The starting design is a nanobody (VHH) set against a PUL domain-containing protein from fabids, or possibly a single domain of it.

Target: MQDYAVLLIEKKDQEDQSQVLSAALVIVEEEILEVDSEFHVLVAIGSLMLDGLVRKIALDLDVEDIAKAAKASKDAKIAEVGVDIELLTKQS

Starting design: QVQLQESGGGLVQAGGSLRLSCAASGRTDSIYMMAWFRQTPGKEREFVAAIGLRKGRPLYADSVKGRLTISRGNAKNTVSLQMNVLKPDDTAVYYCAAAGLDDYGVYMYWGQGTQVTVSS

Predicted complex (target, then binder):
């Protein structure tokens, strides 16, 4: 099982973070990930969004749609991280 | 070990169209998306568009929606960017990118870039 949260958090350059964010957003929607991998990519997206500038970029890239889809998951951990991401989209 | 080869850049008049292409080669079984970024001198590299290699769902920056279209090409692991109604502000070096996942997270591969110049 891959641990994506550690590596994504270690990228502090905003240019690198936005590049990784865009890839994570597309990859998570491809329906290619096992549940544990999907969960970890979603956690990484939420972790990147703790930075206010990265969060603004995520909003511009429609991360709200990803949060909505995650909240609808039958997997409880994915649904919970979907709620967390949605809450981040409402912060200023 | 993924190599990206861009093509299709050049000079075009404002209002015109251009089609960029990018092909991935090497160990491509581990990449899941391809994308276009662009950069003007003195500015950060800007996301333009991305597409997933399995489902083909596109993602666009707001600044290019409606004018630029990313699509998968006929060849496996090939993407193109159709650029319509070009403006001088679209002048930039356009970089192809690919991304995959490994045990350590998301990793990116980059092409060398192709120049697009839009004259008025």
């Amino acid at each position: 099982m891959q641990d994506y949260a550690v590596l994504l958090i270690e990228k502090k350059d905003q240019e690198d973070q936005s590049q990784v964010l865009s890839a994570a957003l597309v990859i998570v929607e491809e329906e290619i990930l096992e549940v544990d991998s999907e969960f970890h990519v979603l956690v990484a997206i939420g972790s990147l969004m703790l930075d206010g500038l990265v969060r603004k970029i995520a909003l511009d890239l429609d991360v709200e749609d990803i949060a909505k889809a995650a909240k609808a998951s039958k997997d409880a951990k994915i649904a919970e991280v979907g709620v967390d991401i949605e809450l981040l989209t409402k912060q200023s | 070990q993924v190599q990206l080869q861009e093509s299709g850049g050049g000079l075009v008049q404002a209002g015109g169209s251009l089609r960029l292409s990018c092909a991935a080669s090497g160990r491509t079984d581990s990449i899941y998306m391809m994308a276009w970024f662009r950069q003007t001198p003195g500015k950060e590299r800007e996301f333009v568009a991305a597409i997933g290699l399995r489902k083909g769902r596109p993602l666009y920056a707001d600044s290019v929606k409606g004018r630029l279209t990313i699509s998968r090409g006929n060849a496996k692991n090939t993407v193109s960017l159709q650029m319509n109604v070009l403006k001088p502000d679209d002048t930039a070096v356009y970089y192809c990118a690919a991304a995959g996942l490994d045990d350590y997270g998301v990793y990116m591969y980059w092409g060398q870039g192709t120049q697009v110049t839009v004259s008025s």

Residues are numbered sequentially along each chain, not by an antibody scheme. The binder's CDR1 residues Tyr32 and Met33 rest on the target's Ile27, while its framework residues Phe37, Phe47 and Trp110 lie against Gln19, Ser22 and Leu61. CDR2 hydrogen-bonds to the target's Glu30 and Glu31. In CDR3, Leu101 meets the target's Tyr4, Ile27 and Leu33, and Val106 meets Leu8 and Val20.

All structures and outcomes here come from computational predictions assessed at the interface, not from measurements. Each trial edits the binder and is compared with the best design so far.

## Trial 1

What happens when L53F is combined with D103R? The pair is predicted to be neutral and is not kept. Binder position 53 hydrogen-bonds to the target's Glu30 through its backbone, which phenylalanine does just as leucine did. The binder's Gly56 adds a backbone bond to Glu30, while Arg103 finds no steady partner.

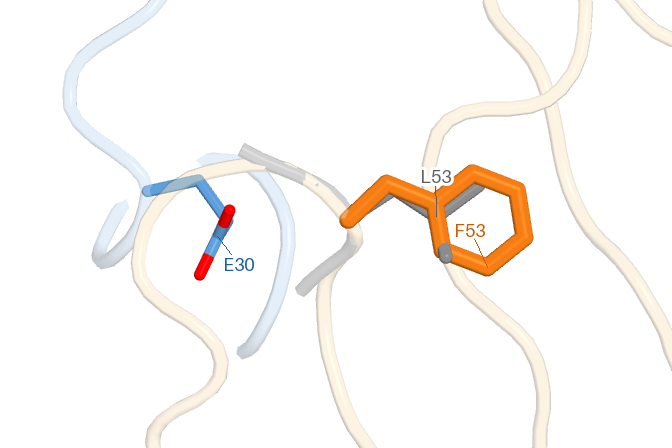
L53F beside the target's Glu30, with the old side chain gray, the new one orange and target residues blue. Throughout, dashed lines are the polar contacts of just the one model drawn; a bond that most other predictions lack is treated as absent in the text.

## Trial 2

How do L101G and D102L fare together? The variant ranks far lower and has no reliable pose. Glycine removes the side chain that lay against the target's Tyr4, Ile27 and Leu33, whereas the binder's Asp102 only grazed Gln2 and Tyr4. Lost hydrophobic packing is a plausible cause, though the edits are not separated.

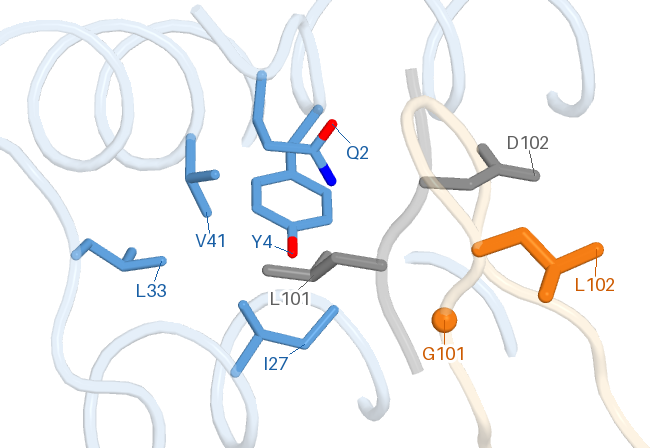
L101G and D102L near the target's Gln2, Tyr4, Ile27, Leu33 and Val41.

## Trial 3

What do A50I and R57Y do in CDR2? They are predicted to be strongly deleterious, leaving the binder's placement uncertain. Its Ala50 brushed the target's Val26, and its Arg57 sat by Glu29 and Glu30. Isoleucine may crowd the interface, or tyrosine may suit acidic neighbors less well than arginine.

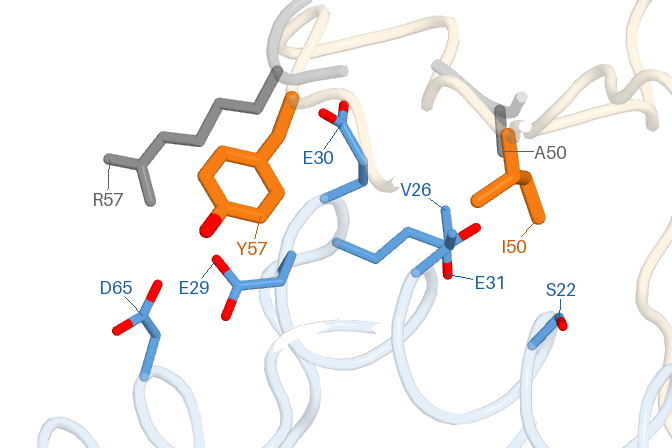
R57Y and A50I with the target's Ser22, Val26, Glu29, Glu30, Glu31 and Asp65.

## Trial 4

What is the effect of A99F alone? The design is predicted to bind much worse, with no dependable pose. The binder's Ala99 lightly touched the target's Ala23 and Ile27. Light contact need not mean spare room, and a phenyl ring probably does not fit against this helix.

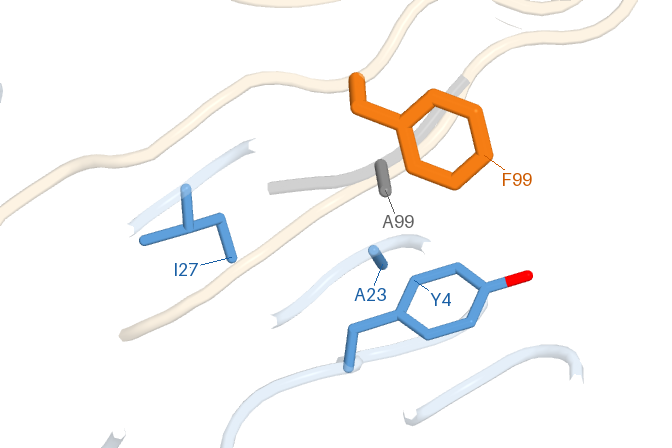
A99F beside the target's Tyr4, Ala23 and Ile27.

## Trial 5

Where do G100A and D102L leave the design? It ranks far worse and cannot be placed with confidence. The binder's Gly100 only skimmed the target's Ile27, so lost contacts explain little. Alanine could restrict the loop's shape, but D102L, also present in trial 2, is equally suspect.

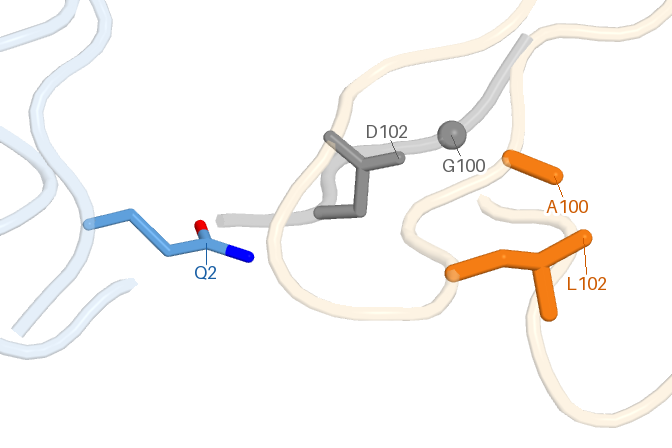
D102L and G100A overlaid on the earlier pose, near the target's Gln2.

## Trial 6

How does G52L perform with D102E? The combination ranks much lower, and its pose is unresolved. The binder's Gly52 lay just against the target's Val26 and Glu30, where leucine might push CDR2 away from its hydrogen bonds. D102E preserves the charge and looks milder, though neither edit is isolated.

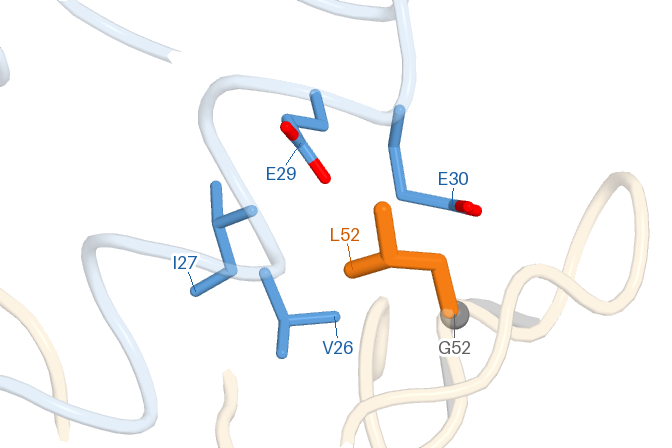
G52L overlaid on the earlier pose, with the target's Val26, Ile27, Glu29 and Glu30.

## Trial 7

What if G52L is paired with Y104F? Predicted binding is far worse, again without a trustworthy pose. Y104F only removes a hydroxyl from a residue that scarcely reached the target's Leu7. Similar results with different partners point toward G52L as the likely cause.

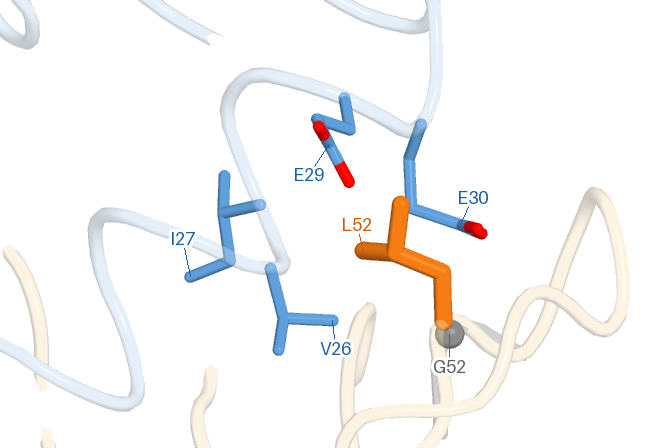
G52L from this variant, superimposed on the earlier pose by the target's Val26, Ile27, Glu29 and Glu30.

## Trial 8

What does D103S do by itself? It ranks lower, and no convincing pose emerges. The binder's Asp103 had only glancing contact with the target's Gln2 and Leu7. Arginine was tolerated here in trial 1, alongside L53F, so negative charge does not appear essential. The contacts leave this result unexplained.

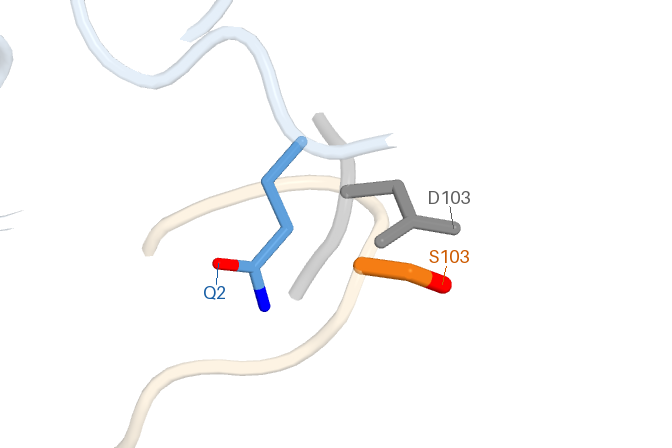
D103S near the target's Gln2.

## Trial 9

How do G52W and G100A work out? Together they are predicted to be highly deleterious, and the pose is uncertain. Both replace binder glycines lying close to the target, one by Val26 and Glu30, the other by Ile27. Tryptophan could well cause crowding, but both positions have already featured in poorly ranked variants.

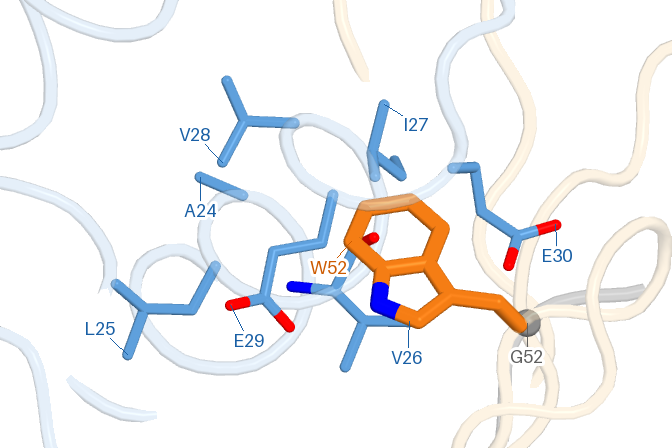
G52W overlaid on the earlier pose, against target residues Ala24 through Glu30.

## Trial 10

What comes of the two serines in Y32S and D102S? The ranking is about unchanged, and neither is retained. The binder's Tyr32 packed against the target's Ile27 and Ile32; serine instead hydrogen-bonds to Glu31. The binder's Ser102 gains a backbone bond to the target's Tyr4, while CDR2 exchanges some of its hydrogen bonds. The polar gains may roughly offset the losses.

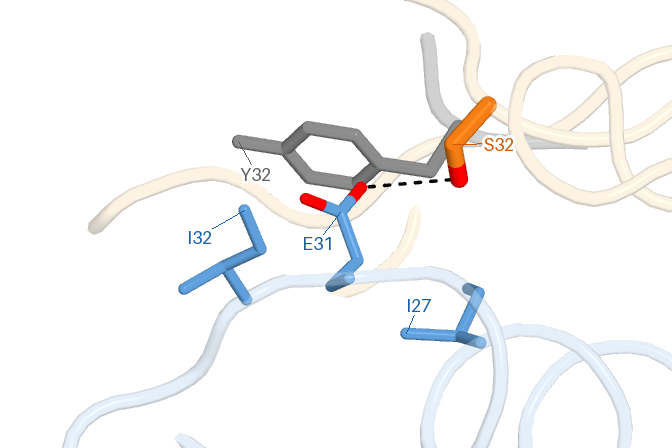
Y32S with the target's Ile27, Glu31 and Ile32.

## Trial 11

How does the design respond to L59I and L101W? It ranks far lower, with no settled pose. The binder's Leu59 rested on the target's Val26 and Leu61, and its Leu101 on Tyr4, Ile27 and Leu33. Both replacements remain hydrophobic, suggesting that shape matters at one or both sites.

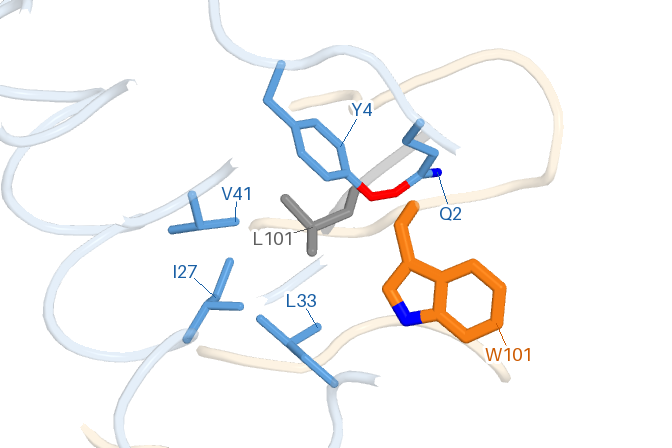
L101W overlaid on the earlier pose, near the target's Tyr4, Ile27, Leu33 and Val41.

## Trial 12

What about L101R alone? This edit is predicted to be strongly deleterious, and the binder has no credible placement. Arginine brings a charge to the target's nonpolar Ile27 and Leu33. Taken with the glycine and tryptophan variants, this suggests that the starting pose needs a medium-sized hydrophobic residue here.

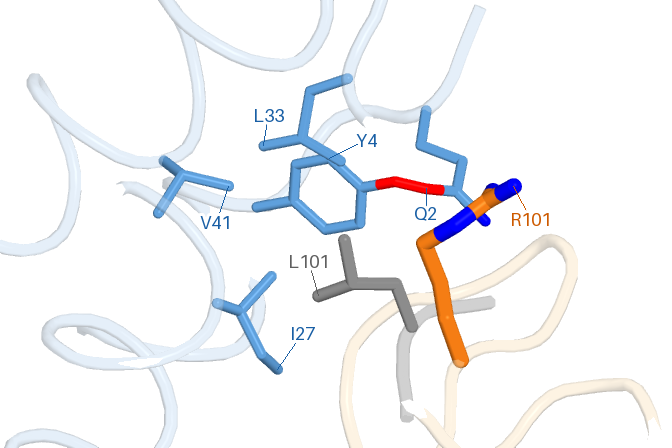
L101R superimposed on the earlier pose, near the target's Tyr4, Ile27, Leu33 and Val41.

## Trial 13

What follows from G52V with R54K? The pair ranks much worse and yields no reliable pose. The binder's Arg54 hydrogen-bonded to the target's Glu30 and Glu31 and lay against Ile32; lysine keeps its charge but offers fewer donors. Every replacement of the binder's Gly52 has fared badly, suggesting a tight fit, although each came with another edit.

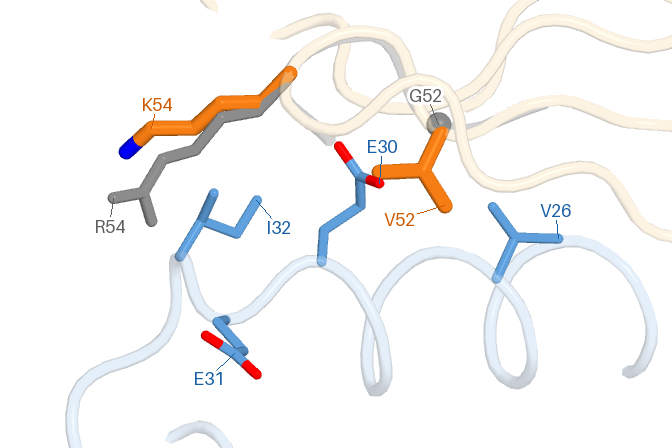
R54K and G52V overlaid on the earlier pose, with the target's Val26, Glu30, Glu31 and Ile32.

## Trial 14

What does G105L do in CDR3? The variant is predicted to bind far better and becomes the best design so far. The binder's Gly105 only grazed the target's Tyr4 and Leu7, whereas leucine packs against Ala24 in a shifted pose. The binder's Tyr32 gains a hydrogen bond to the target's Ala23 backbone and contact with Val26. The binder's Leu101 leaves the target's Ile27 and Leu33, which Tyr104 of CDR3 now covers. The benefit probably reflects both the added hydrophobic contact and this reseating.

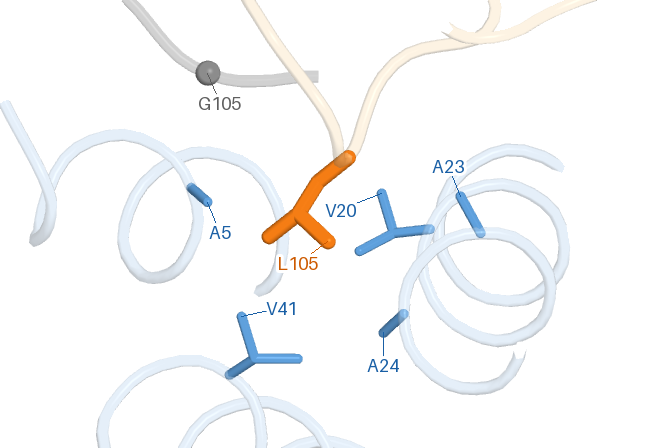
G105L with the old binder overlaid on the new pose, near the target's Val20, Ala23, Ala24 and Val41.

## Trial 15

With Leu105 in the binder, how do Y32F and I51F fare? They rank about level and are not carried forward. The binder's Phe32 loses the bond to the target's Ala23 backbone but packs on Ala23, Val26, Ile27 and Ile32. Its Phe51 makes no steady contact. As the pose shifts, its Leu101 regains the target's Ile27 and its Arg57 loses a salt bridge to Asp65. The tyrosine hydroxyl seems dispensable in this combination.

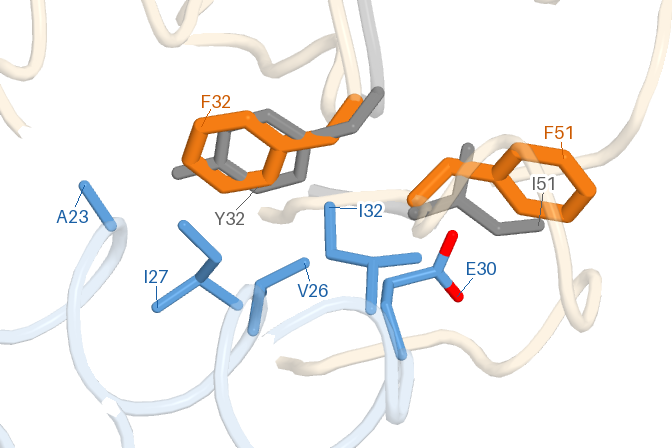
Y32F and I51F with the target's Ala23, Val26, Ile27, Glu30 and Ile32.

## Trial 16

What is the result of Y104R with Y107R? The design ranks far lower, and its pose becomes uncertain. The binder's Tyr104 covered the target's Ile27, Leu33 and Val41, while its Tyr107 lay on Gln19 and hydrogen-bonded to Ser22. Flexible, charged arginines are probably poor substitutes for rings on these uncharged surfaces.

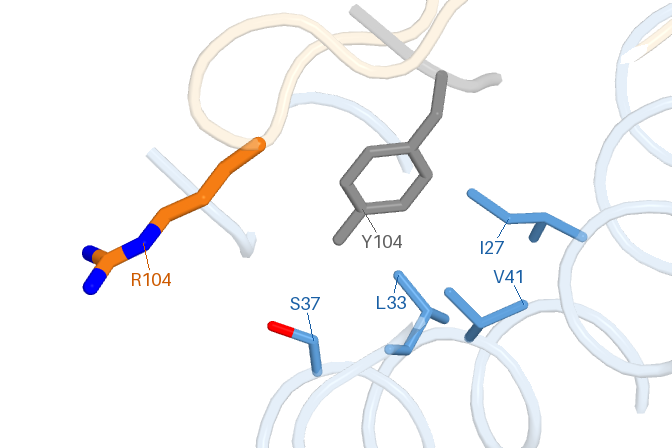
Y104R overlaid on the earlier pose, with the target's Ile27, Leu33, Ser37 and Val41.

## Trial 17

How do L53W and D102E do together? They are predicted to be beneficial, and both join the best design so far. The binder's Trp53 keeps the backbone bond to the target's Glu30, and position 102 has no steady contact before or after. The binder's Gly56 gains a bond to Glu30, while some packing nearby is lost. That bond also appeared in neutral trial 1, so the contacts do not clearly explain the gain.

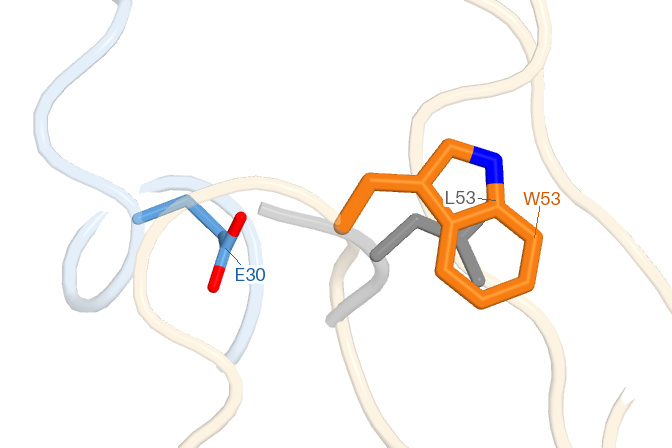
L53W beside the target's Glu30.

## Trial 18

What happens with Y104R and L105V? The variant is predicted to bind much worse. In a shifted pose, the binder's Arg104 lies on the target's Tyr4, abandoning the Ile27, Leu33 and Val41 that tyrosine covered. The shorter Val105 loses the target's Ala24 and hardly reaches Tyr4. Giving up both hydrophobic contacts probably explains the drop, though their shares are unknown.

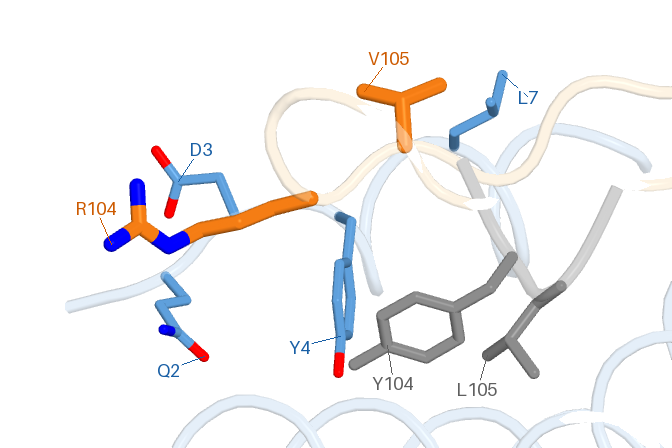
Y104R and L105V with the old binder overlaid on the new pose, near the target's Gln2, Asp3, Tyr4 and Leu7.

## Trial 19

What do K55R and L59F bring to CDR2? The pair ranks higher, and both are kept. The binder's Lys55 formed a salt bridge with the target's Glu31; arginine bridges both Glu29 and Glu31 and hydrogen-bonds to the Glu29 backbone. Its broad guanidinium group plausibly suits these clustered acids. Binder position 59 moves from the target's Ser22, Leu25 and Leu61 to Leu25, Val26 and Glu29, and the binder's Arg57 gains a salt bridge to the target's Asp62. Either edit could account for the improvement.

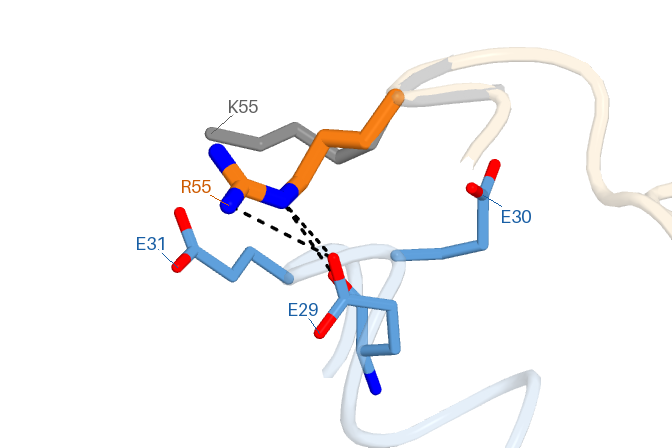
K55R with the target's Glu29, Glu30 and Glu31.

## The final design

The best design overall carries L53W, K55R, L59F, D102E and G105L. It ranks far higher than the start, and its interface is predicted with confidence.

Final design: QVQLQESGGGLVQAGGSLRLSCAASGRTDSIYMMAWFRQTPGKEREFVAAIGWRRGRPFYADSVKGRLTISRGNAKNTVSLQMNVLKPDDTAVYYCAAAGLEDYLVYMYWGQGTQVTVSS

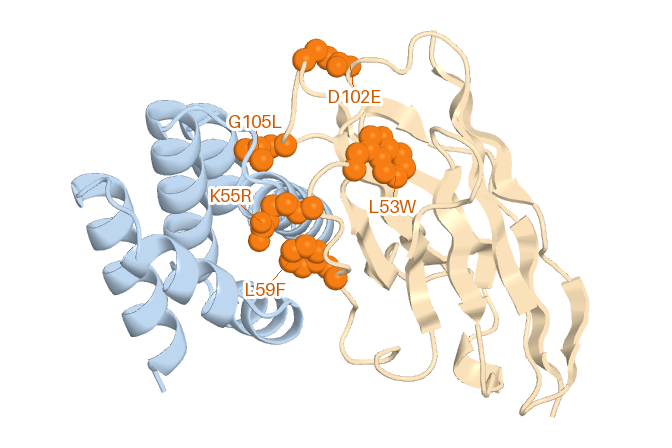
The final complex, with the target pale blue, the binder pale orange and side chains that differ from the start as orange spheres.

The predictions favor hydrophobic cover for the target's helix from Gln19 to Ile27 and its neighbors. In the binder, that means leucine at 105 against the target's Val20 and Ala24, and tyrosine at 104 over Ile27, Leu33 and Val41. Aromatic residues at binder positions 32, 59 and 107 extend this cover, with framework aromatics resting on the target's Gln19 and Ser22.

The target's acidic residues appear to suit binder arginines at 54, 55 and 57, which together reach Glu29, Glu31, Asp62 and Asp65, while the CDR2 backbone hydrogen-bonds to Glu30.

The predictions disfavor bulk at binder position 99 and, with less certainty, at 50, 52 and 100, where small residues lie close to the target. They also argue against arginine at whichever binder position covers the target's Ile27 and Leu33: 101 in the starting pose and 104 in the final one.